# Antibody Fv design against a DUF1858 domain-containing protein from Clostridia

Target sequence: MMTSVTKDTLIGEVLQADQTTAPFFFEMGMHCLGCPASAGESLEEACMVHGVPVQELIDKLNAHMSR

Starting Fv, with heavy (HC) and light (LC) chains each numbered sequentially: VH: QVQLVQSGAEVKKPGSSVKVSCKASGYTFTDYNMSWVRQAPGQGLEWMGRIMIFLDLTNYAQKFQGRVTITADKSTSTAYMELSSLRSEDTAVYYCARDSDESDVMDAFEYWGQGTTVTVSS VL: QSVLTQPPSASGTPGQRVTISCSGSSSDIDLIGFNWYQQLPGTAPKLLIYDDDERPRGVPDRFSGSKSGTSASLAISGLQSEDEADYYCAAMDAKNFTSVFGGGIKLTVL

In silico complex, binder last:
């Protein structure tokens, strides 16, 4: 079971592990979750596109998923 | 060209289950999520759940958690919604609706099926 | 608990402007991406507005949407008799990754 993520983790893998992570992706400006383009992006790729530091997202996701 | 064609009307007894199909055409089935929405006679629209077809993941409205199962068959481009333990208040028209793709915000339902009437009576 | 509240009815006369409201009631979530649907009797809903204020192709510009905080509005200018319908707002409950509809509002054109 995935309980932590890295910059190379795909958004689809995060959602498959814990769908309650969706707010973090919406907050950075993603439009569709679960479609092929978004599901296949790494956290690093998505953060680059949306101007978010990837380590900040990683820290938030890991804290959320450990609860 | 986008079409969502649903299965025909059903009459069910309390305590049984119903499974409604929604066959999609005119687009790449796995590129979009699919939602199910129902409407009881004289009542408003009620979102039931979605399937993220590409990921094969579902999420449901709390009200239906434990009674609804949404699935998809990629080989036939058909989504399904099954509702179990039927009661008279489940009498409604059930719609499938194509959810957003990567180019739109989620939950913009531009394409709807024609609706399937499910009647639950003894 | 995310609830979208709409008044049960509204009315207007031909040629007038009417505004239909939709209010989010939960402090625990962000409601995002307000959409509006028109439903004529015996038909499936039709998308009028998405993402707060965008119109799909083919929807007249006399329909316009706006958002303020957790509330949204649909304005219909130049009201026509065929605008008599039920209108629903909808939004995503981002916290629970679910969608919600308002209770709907019956618009009568007098």
């Amino acid at each position: 079971m995935m309980t932590s993520v890295t910059k190379d983790t795909l958004i689809g893998e995060v959602l498959q592990a814990d769908q309650t992570t969706a707010p973090f992706f919406f907050e950075m400006g993603m439009h569709c979750l679960g479609c092929p383009a978004s599901a296949g992006e790494s956290l690093e790729e998505a953060c680059m596109v949306h101007g978010v530091p990837v380590q900040e997202l990683i820290d938030k996701l890991n804290a959320h998923m450990s609860r | 060209q986008v079409q969502l064609v649903q299965s025909g009307a059903e009459v069910k007894k309390p305590g049984s289950s119903v499974k409604v199909s929604c066959k999609a055409s005119g687009y790449t089935f796995t590129d979009y999520n699919m939602s199910w929405v129902r409407q009881a006679p004289g009542q408003g629209l009620e979102w039931m759940g979605r399937i993220m077809i590409f990921l094969d993941l579902t999420n449901y409205a709390q009200k239906f958690q434990g009674r609804v199962t949404i699935t998809a068959d990629k080989s036939t481009s058909t989504a399904y919604m099954e509702l179990s333990s039927l009661r008279s208040e489940d009498t409604a028209v059930y719609y499938c609706a194509r959810d957003s793709d990567e180019s739109d915000v989620m939950d913009a339902f531009e394409y709807w099926g024609q609706g399937t009437t499910v009647t639950v009576s003894s | 608990q995310s609830v979208l509240t709409q008044p049960p009815s509204a009315s207007g006369t031909p040629g007038q402007r009417v505004t239909i409201s939709c209010s989010g009631s939960s402090s625990d979530i962000d409601l995002i991406g307000f959409n509006w649907y028109q439903q004529l009797p015996g038909t499936a809903p039709k998308l009028l507005i998405y993402d707060d204020d965008e119109r799909p192709r083919g929807v007249p510009d006399r329909f316009s949407g706006s958002k303020s905080g957790t509330s949204a509005s649909l304005a219909i200018s130049g009201l026509q008799s065929e605008d008599e319908a039920d209108y629903y707002c909808a939004a995503m409950d981002a916290k629970n990754f679910t969608s919600v509809f308002g209770g709907g509002i019956k618009l009568t054109v007098l």

All structures and binding outcomes here were predicted by computation, and none came from an assay.

## The HC loops around target Pro36 and Gln19

The variant with HC F54L and HC E102W behaved in the prediction as a severely compromised binder relative to the starting design, the first baseline. HC Phe54 in CDR-H2 had rested against target Pro36 and Ala39, and HC Glu102 in CDR-H3 against target Ala37. The variant could not be placed reliably, so neither swap could be singled out.

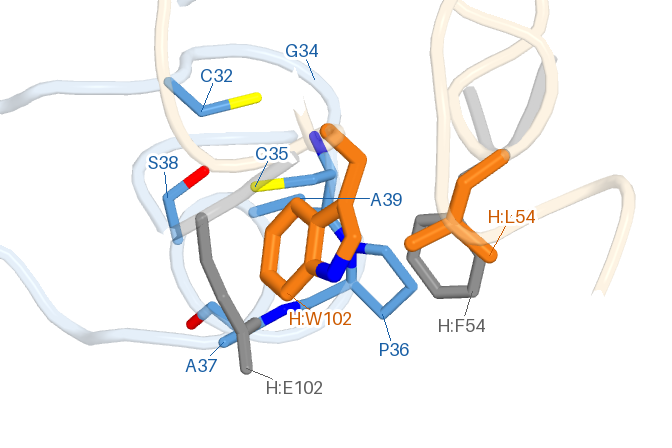
HC E102W and F54L laid onto the baseline pose, with old side chains gray, new ones orange and target residues, including Pro36, Ala37 and Ala39, blue. Here and below, any dashes link polar atoms that lie close in one sampled model; the text counts only contacts that most of the models share.

HC N59L, in CDR-H2, gave a loss of predicted affinity. Leucine pressed against target Gln19, which asparagine had only grazed. However, the backbone hydrogen bonds from HC Thr58 to target Gln19 and from HC Met106 to target His31 disappeared, as did the contact of LC Phe97 with target Ala22. The added packing apparently did not repay those losses.

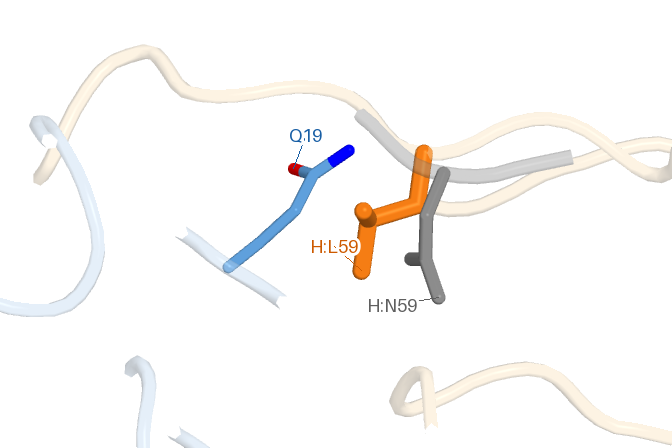
HC N59L beside target Gln19.

Following HC F54L and HC T58S, predicted affinity increased, and this variant became the baseline. HC Leu54 kept target Pro36 but gave up Ala39, while HC Ser58 retained the backbone hydrogen bond to target Gln19. HC Asp31 now met target Pro36, HC Leu55 lay against target Gln16, and HC Asp104 formed a backbone hydrogen bond with target Cys32, although HC Glu102 left target Ala37. The smaller side chains may together have let the loops settle differently.

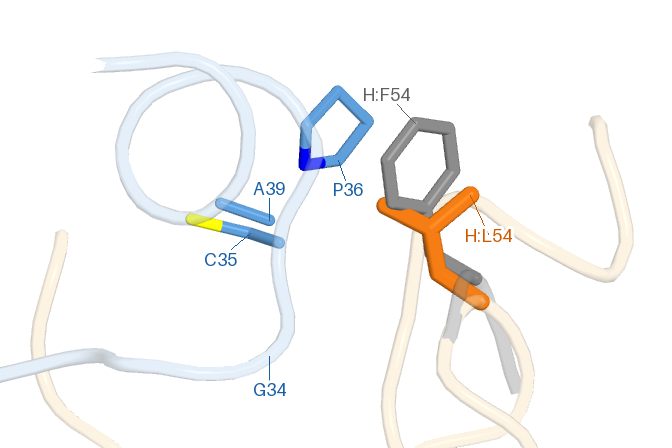
HC F54L with target Gly34, Cys35, Pro36 and Ala39.

According to the prediction, HC M52Y made the binder far worse at holding the target. This CDR-H2 methionine had lain against target Gly34, and the variant yielded no dependable binding geometry. Glycine lets a partner come close to the backbone, so there was probably room for a flexible chain but not for a rigid ring.

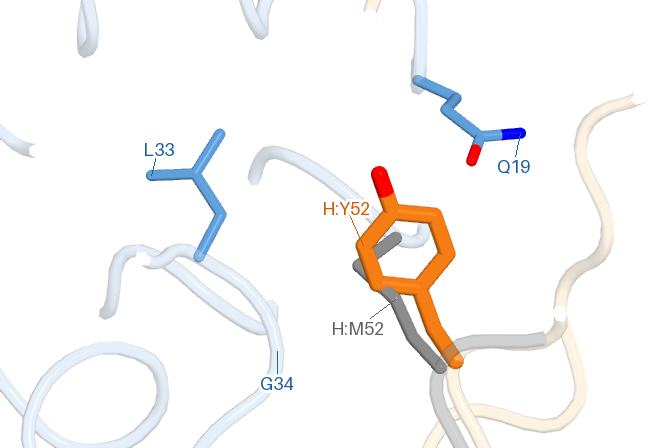
HC M52Y laid onto the baseline pose, with target Gln19, Leu33 and Gly34.

## CDR-H2 and the LC edge of the interface

The variant with HC S58G and LC K95R was modelled as a much poorer binder. HC Gly58 lost the backbone hydrogen bond to target Gln19, perhaps because glycine loosened the loop. In CDR-L3, lysine had skimmed target Pro23, and arginine merely skimmed it and target Thr20. HC Asp31, Asp104 and Val105 also lost contacts, and the two swaps' effects could not be separated.

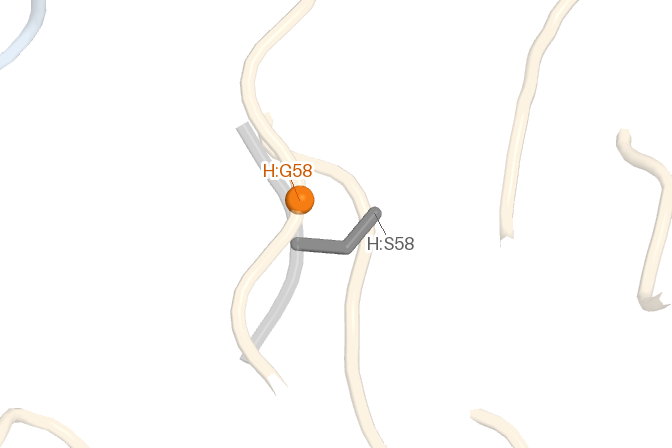
HC S58G, with no target residue close enough to be drawn.

LC D51H, in CDR-L2, led to a large loss of predicted affinity. Aspartate had made only glancing contact with target His31, and the new histidine made no lasting contact. Removing a negative charge may have mattered, but the contacts did not explain so large an effect.

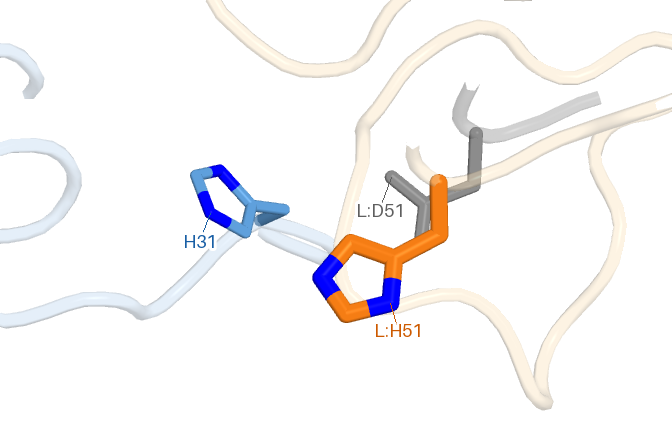
LC D51H near target His31.

With HC L54Y and HC L57D, computed affinity decreased from the baseline. Tyrosine kept target Pro36 and added Ala39. HC Leu57 had covered target Leu15, Gln16 and Gln19, whereas aspartate offered only a hydrogen bond to that Gln19. HC Asp31 also left target Pro36, and HC Leu55 left target Leu15. Reduced nonpolar cover of this target helix was a plausible cause, though neither swap was tested alone.

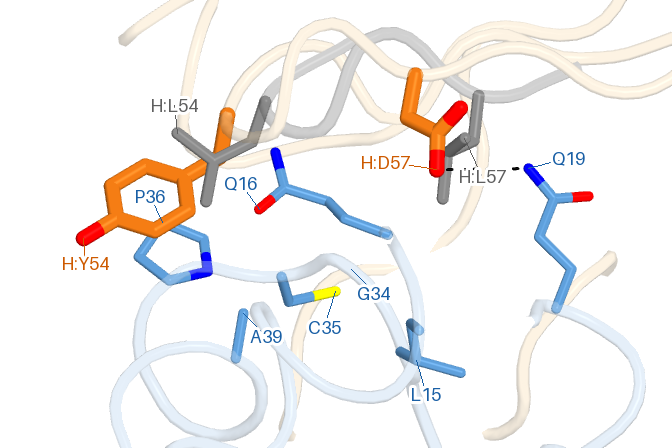
HC L54Y and L57D with target residues including Leu15, Gln16, Gln19 and Pro36.

In the prediction, HC L55E with LC A94I left the binder much less able to hold the target. HC Leu55 had nestled among target Gly12, Leu15, Gln16 and Gly34, with a backbone hydrogen bond to that Gln16, and LC Ala94 in CDR-L3 had touched target Phe26. No trustworthy pose emerged. A charge in a snug nonpolar contact, crowding beside the ring, or both could have been responsible.

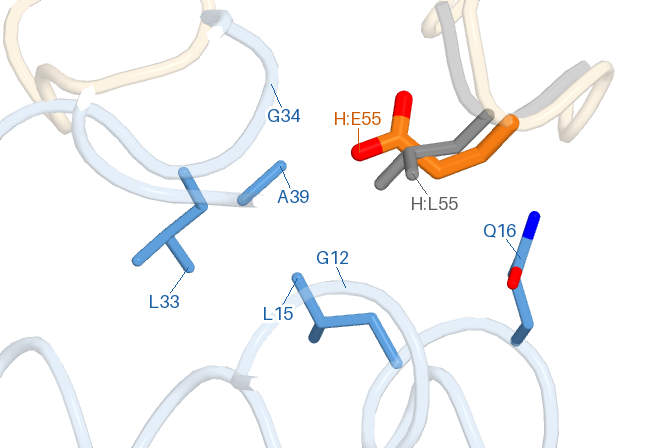
HC L55E laid onto the baseline pose, with target residues including Gly12, Leu15, Gln16 and Gly34.

The variant with HC L54Q and LC D51N behaved as a weaker binder in the model. Glutamine still lay against target Pro36, and asparagine still brushed target His31. The backbone hydrogen bond between HC Asp104 and target Cys32 was lost, but the contacts pointed clearly to neither swap.

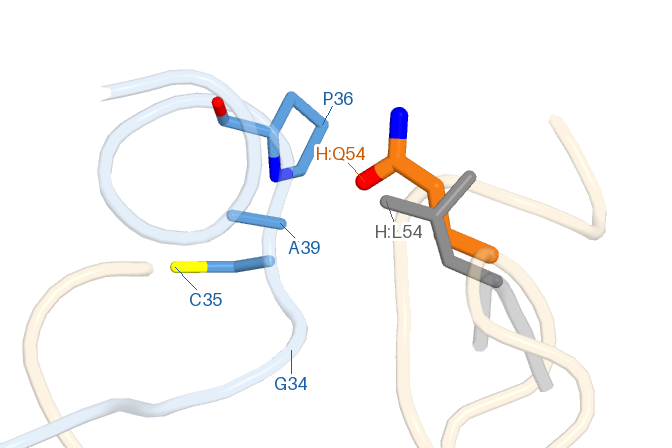
HC L54Q with target Gly34, Cys35, Pro36 and Ala39.

## CDR-H3 and CDR-L3 around target Phe26

HC M106V with HC E110A, both in CDR-H3, produced a steep loss of predicted affinity. Methionine had spanned target Phe26, Cys32 and Leu33 while its backbone hydrogen-bonded to that of target His31. Valine kept only a faint touch on target Cys32. HC Leu55 also slipped off target Gln16, and HC Val105 off target His31. HC position 110 had no stable target contact with either side chain.

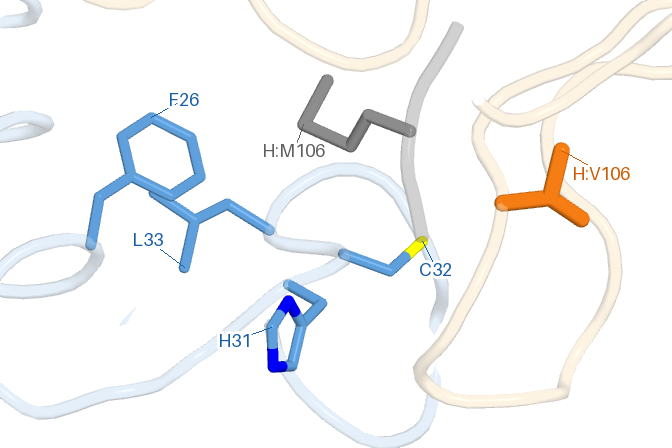
HC M106V with target Phe26, His31, Cys32 and Leu33.

Following HC M106V alone, predicted affinity fell far below the baseline, so this swap was sufficient for a large loss. Valine sat against target Cys32, Leu33 and Gly34, but lacked both the contact with target Phe26 and the hydrogen bond to target His31. HC Leu55 and Leu57 both lost target Leu15. A short, beta-branched side chain probably could not match methionine's reach.

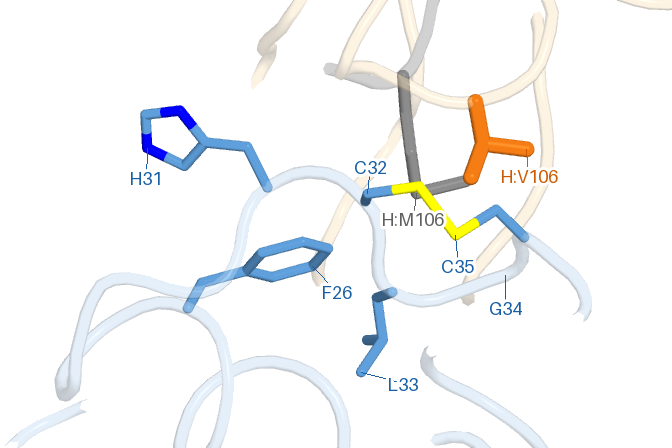
HC M106V with target Phe26 and the stretch from His31 to Cys35.

According to the prediction, LC M92L in CDR-L3 made the binder better at holding the target, and it joined the baseline. Both side chains leaned on target Phe26, and the less flexible leucine may have fitted the ring at a lower entropic cost. The contacts themselves did not explain the gain, which came despite losing the backbone hydrogen bond between HC Asp104 and target Cys32.

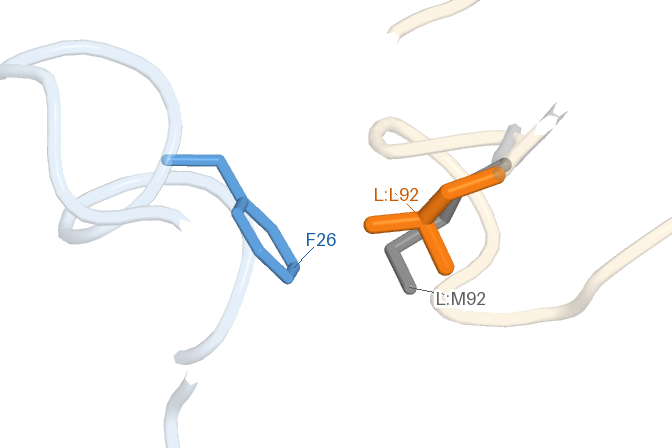
LC M92L beside target Phe26.

## CDR-H1 and CDR-H2, from target Leu15 to Pro36

Variant HC L55Q behaved as a compromised binder in the prediction. Leucine had covered target Gly12, Leu15 and Gln16, whereas glutamine met target Ala39 instead. HC Asn59 gained contact with target Gln19, but HC Met106 lost target Phe26. Together with the earlier glutamate variant, this suggested that the site preferred a nonpolar side chain.

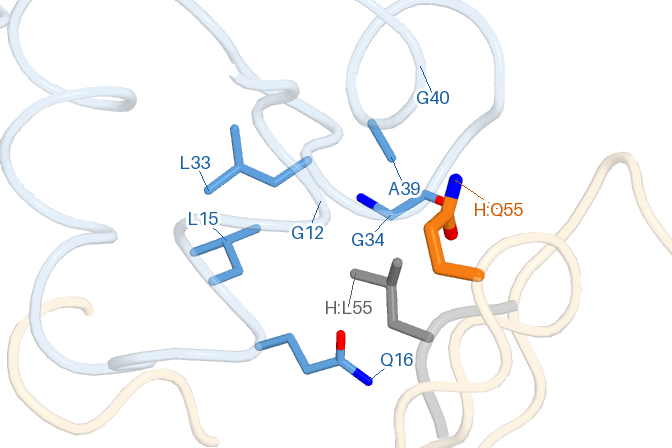
HC L55Q with target residues including Gly12, Leu15, Gln16 and Ala39.

HC D31L, in CDR-H1, brought a large drop in predicted affinity. Leucine rested on target Pro36 just as aspartate had, so the contacts left the result unexplained. A more hydrophobic side chain was no advantage here, even against a proline ring.

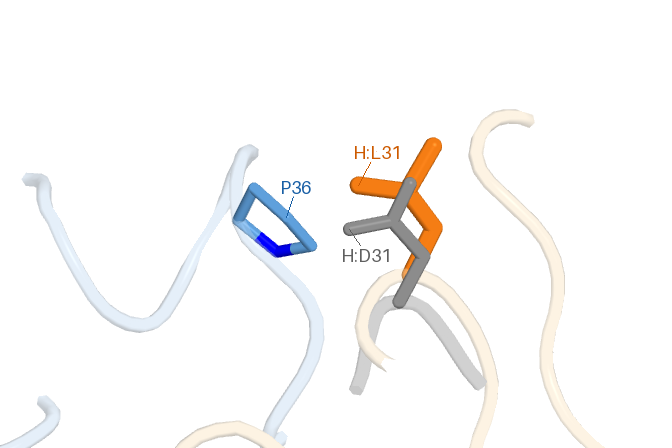
HC D31L beside target Pro36.

After HC L54F and HC S58T, which restored the starting residues, computed affinity decreased sharply. Phenylalanine reached target Ala39 as well as Pro36, threonine kept the backbone hydrogen bond to target Gln19, and HC Leu55 also gained target Ala39. However, HC Asp31 lost target Pro36 and HC Met106 lost target Phe26. This supported the leucine and serine pair without showing which mattered more.

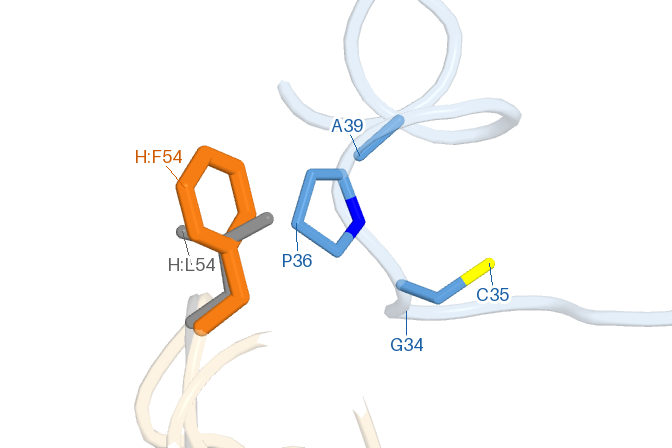
HC L54F with target Gly34, Cys35, Pro36 and Ala39.

## CDR-H1 and the LC loops

By the prediction, HC D31S with LC A94V made the binder worse at holding the target. Serine preserved aspartate's contact with target Pro36, and valine added target Pro23 to alanine's contact with target Phe26. No lost contact accounted for the decline, and either swap could have caused it.

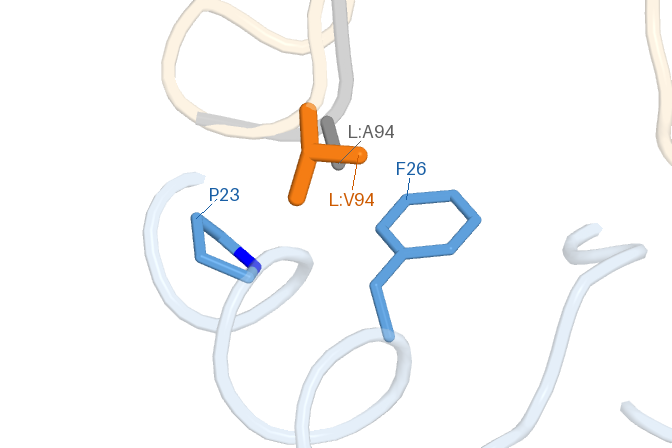
LC A94V with target Pro23 and Phe26.

The variant with LC I29T in CDR-L1 and LC N96P in CDR-L3 was predicted to be a far weaker binder. Neither position contacted the target consistently before or after, so the effect was presumably indirect. Threonine might have weakened a loop's internal packing, or proline might have distorted the backbone next to LC Phe97.

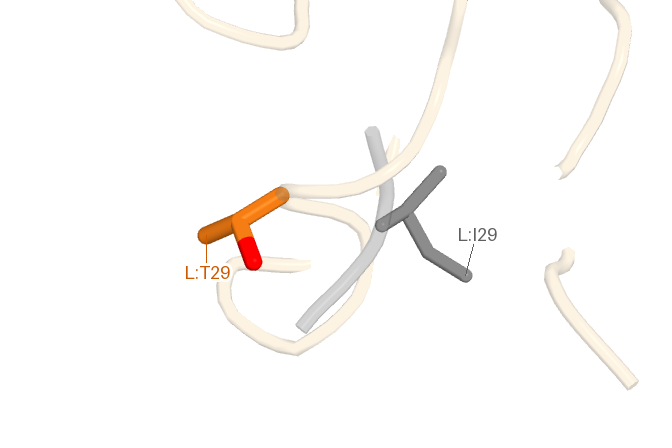
LC I29T, with no target residue close enough to be drawn.

## The whole interface

The best design carried HC F54L, HC T58S and LC M92L. It was predicted to bind far better than the starting design, with a confidently modelled interface.

Final sequence: VH: QVQLVQSGAEVKKPGSSVKVSCKASGYTFTDYNMSWVRQAPGQGLEWMGRIMILLDLSNYAQKFQGRVTITADKSTSTAYMELSSLRSEDTAVYYCARDSDESDVMDAFEYWGQGTTVTVSS VL: QSVLTQPPSASGTPGQRVTISCSGSSSDIDLIGFNWYQQLPGTAPKLLIYDDDERPRGVPDRFSGSKSGTSASLAISGLQSEDEADYYCAALDAKNFTSVFGGGIKLTVL

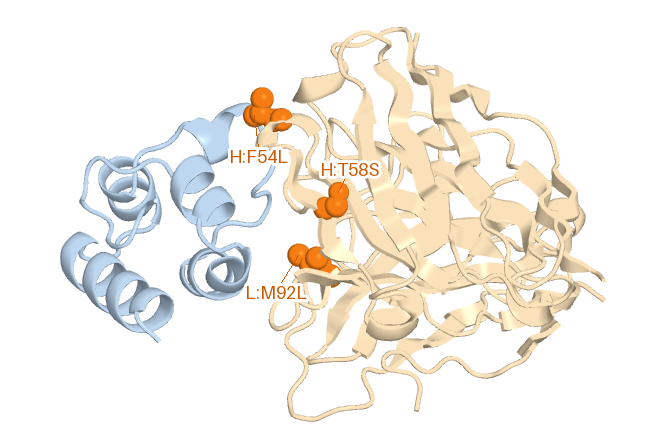
The final complex, with the target pale blue, the binder pale orange and the side chains that differ from the start as orange spheres.

The predictions favored nonpolar side chains of well-matched size on two patches. On the first, HC Leu55 and Leu57 covered the target helix around Leu15 and Gln16, flexible HC Met52 fitted against target Gly34, and HC Leu54 shared target Pro36 with the acidic HC Asp31. HC Ser58 supplied a backbone hydrogen bond to target Gln19. On the second, target Phe26 was surrounded by long HC Met106, aliphatic LC Leu92, small LC Ala94 and aromatic LC Phe97. HC Val105 and LC Ile32 flanked target His31, whose backbone bonded to that of HC Met106.

The predictions disfavored tyrosine at HC 52, polar side chains at HC 55, valine at HC 106 and the tested replacements of HC Asp31 and LC Asp51. Less directly, paired swaps argued against aromatic rings at HC 54, aspartate at HC 57, glycine at HC 58 and changes at LC 29 and 96. Overall, they favored keeping both patches seated over reaching for extra contact with target Ala39 or Pro23.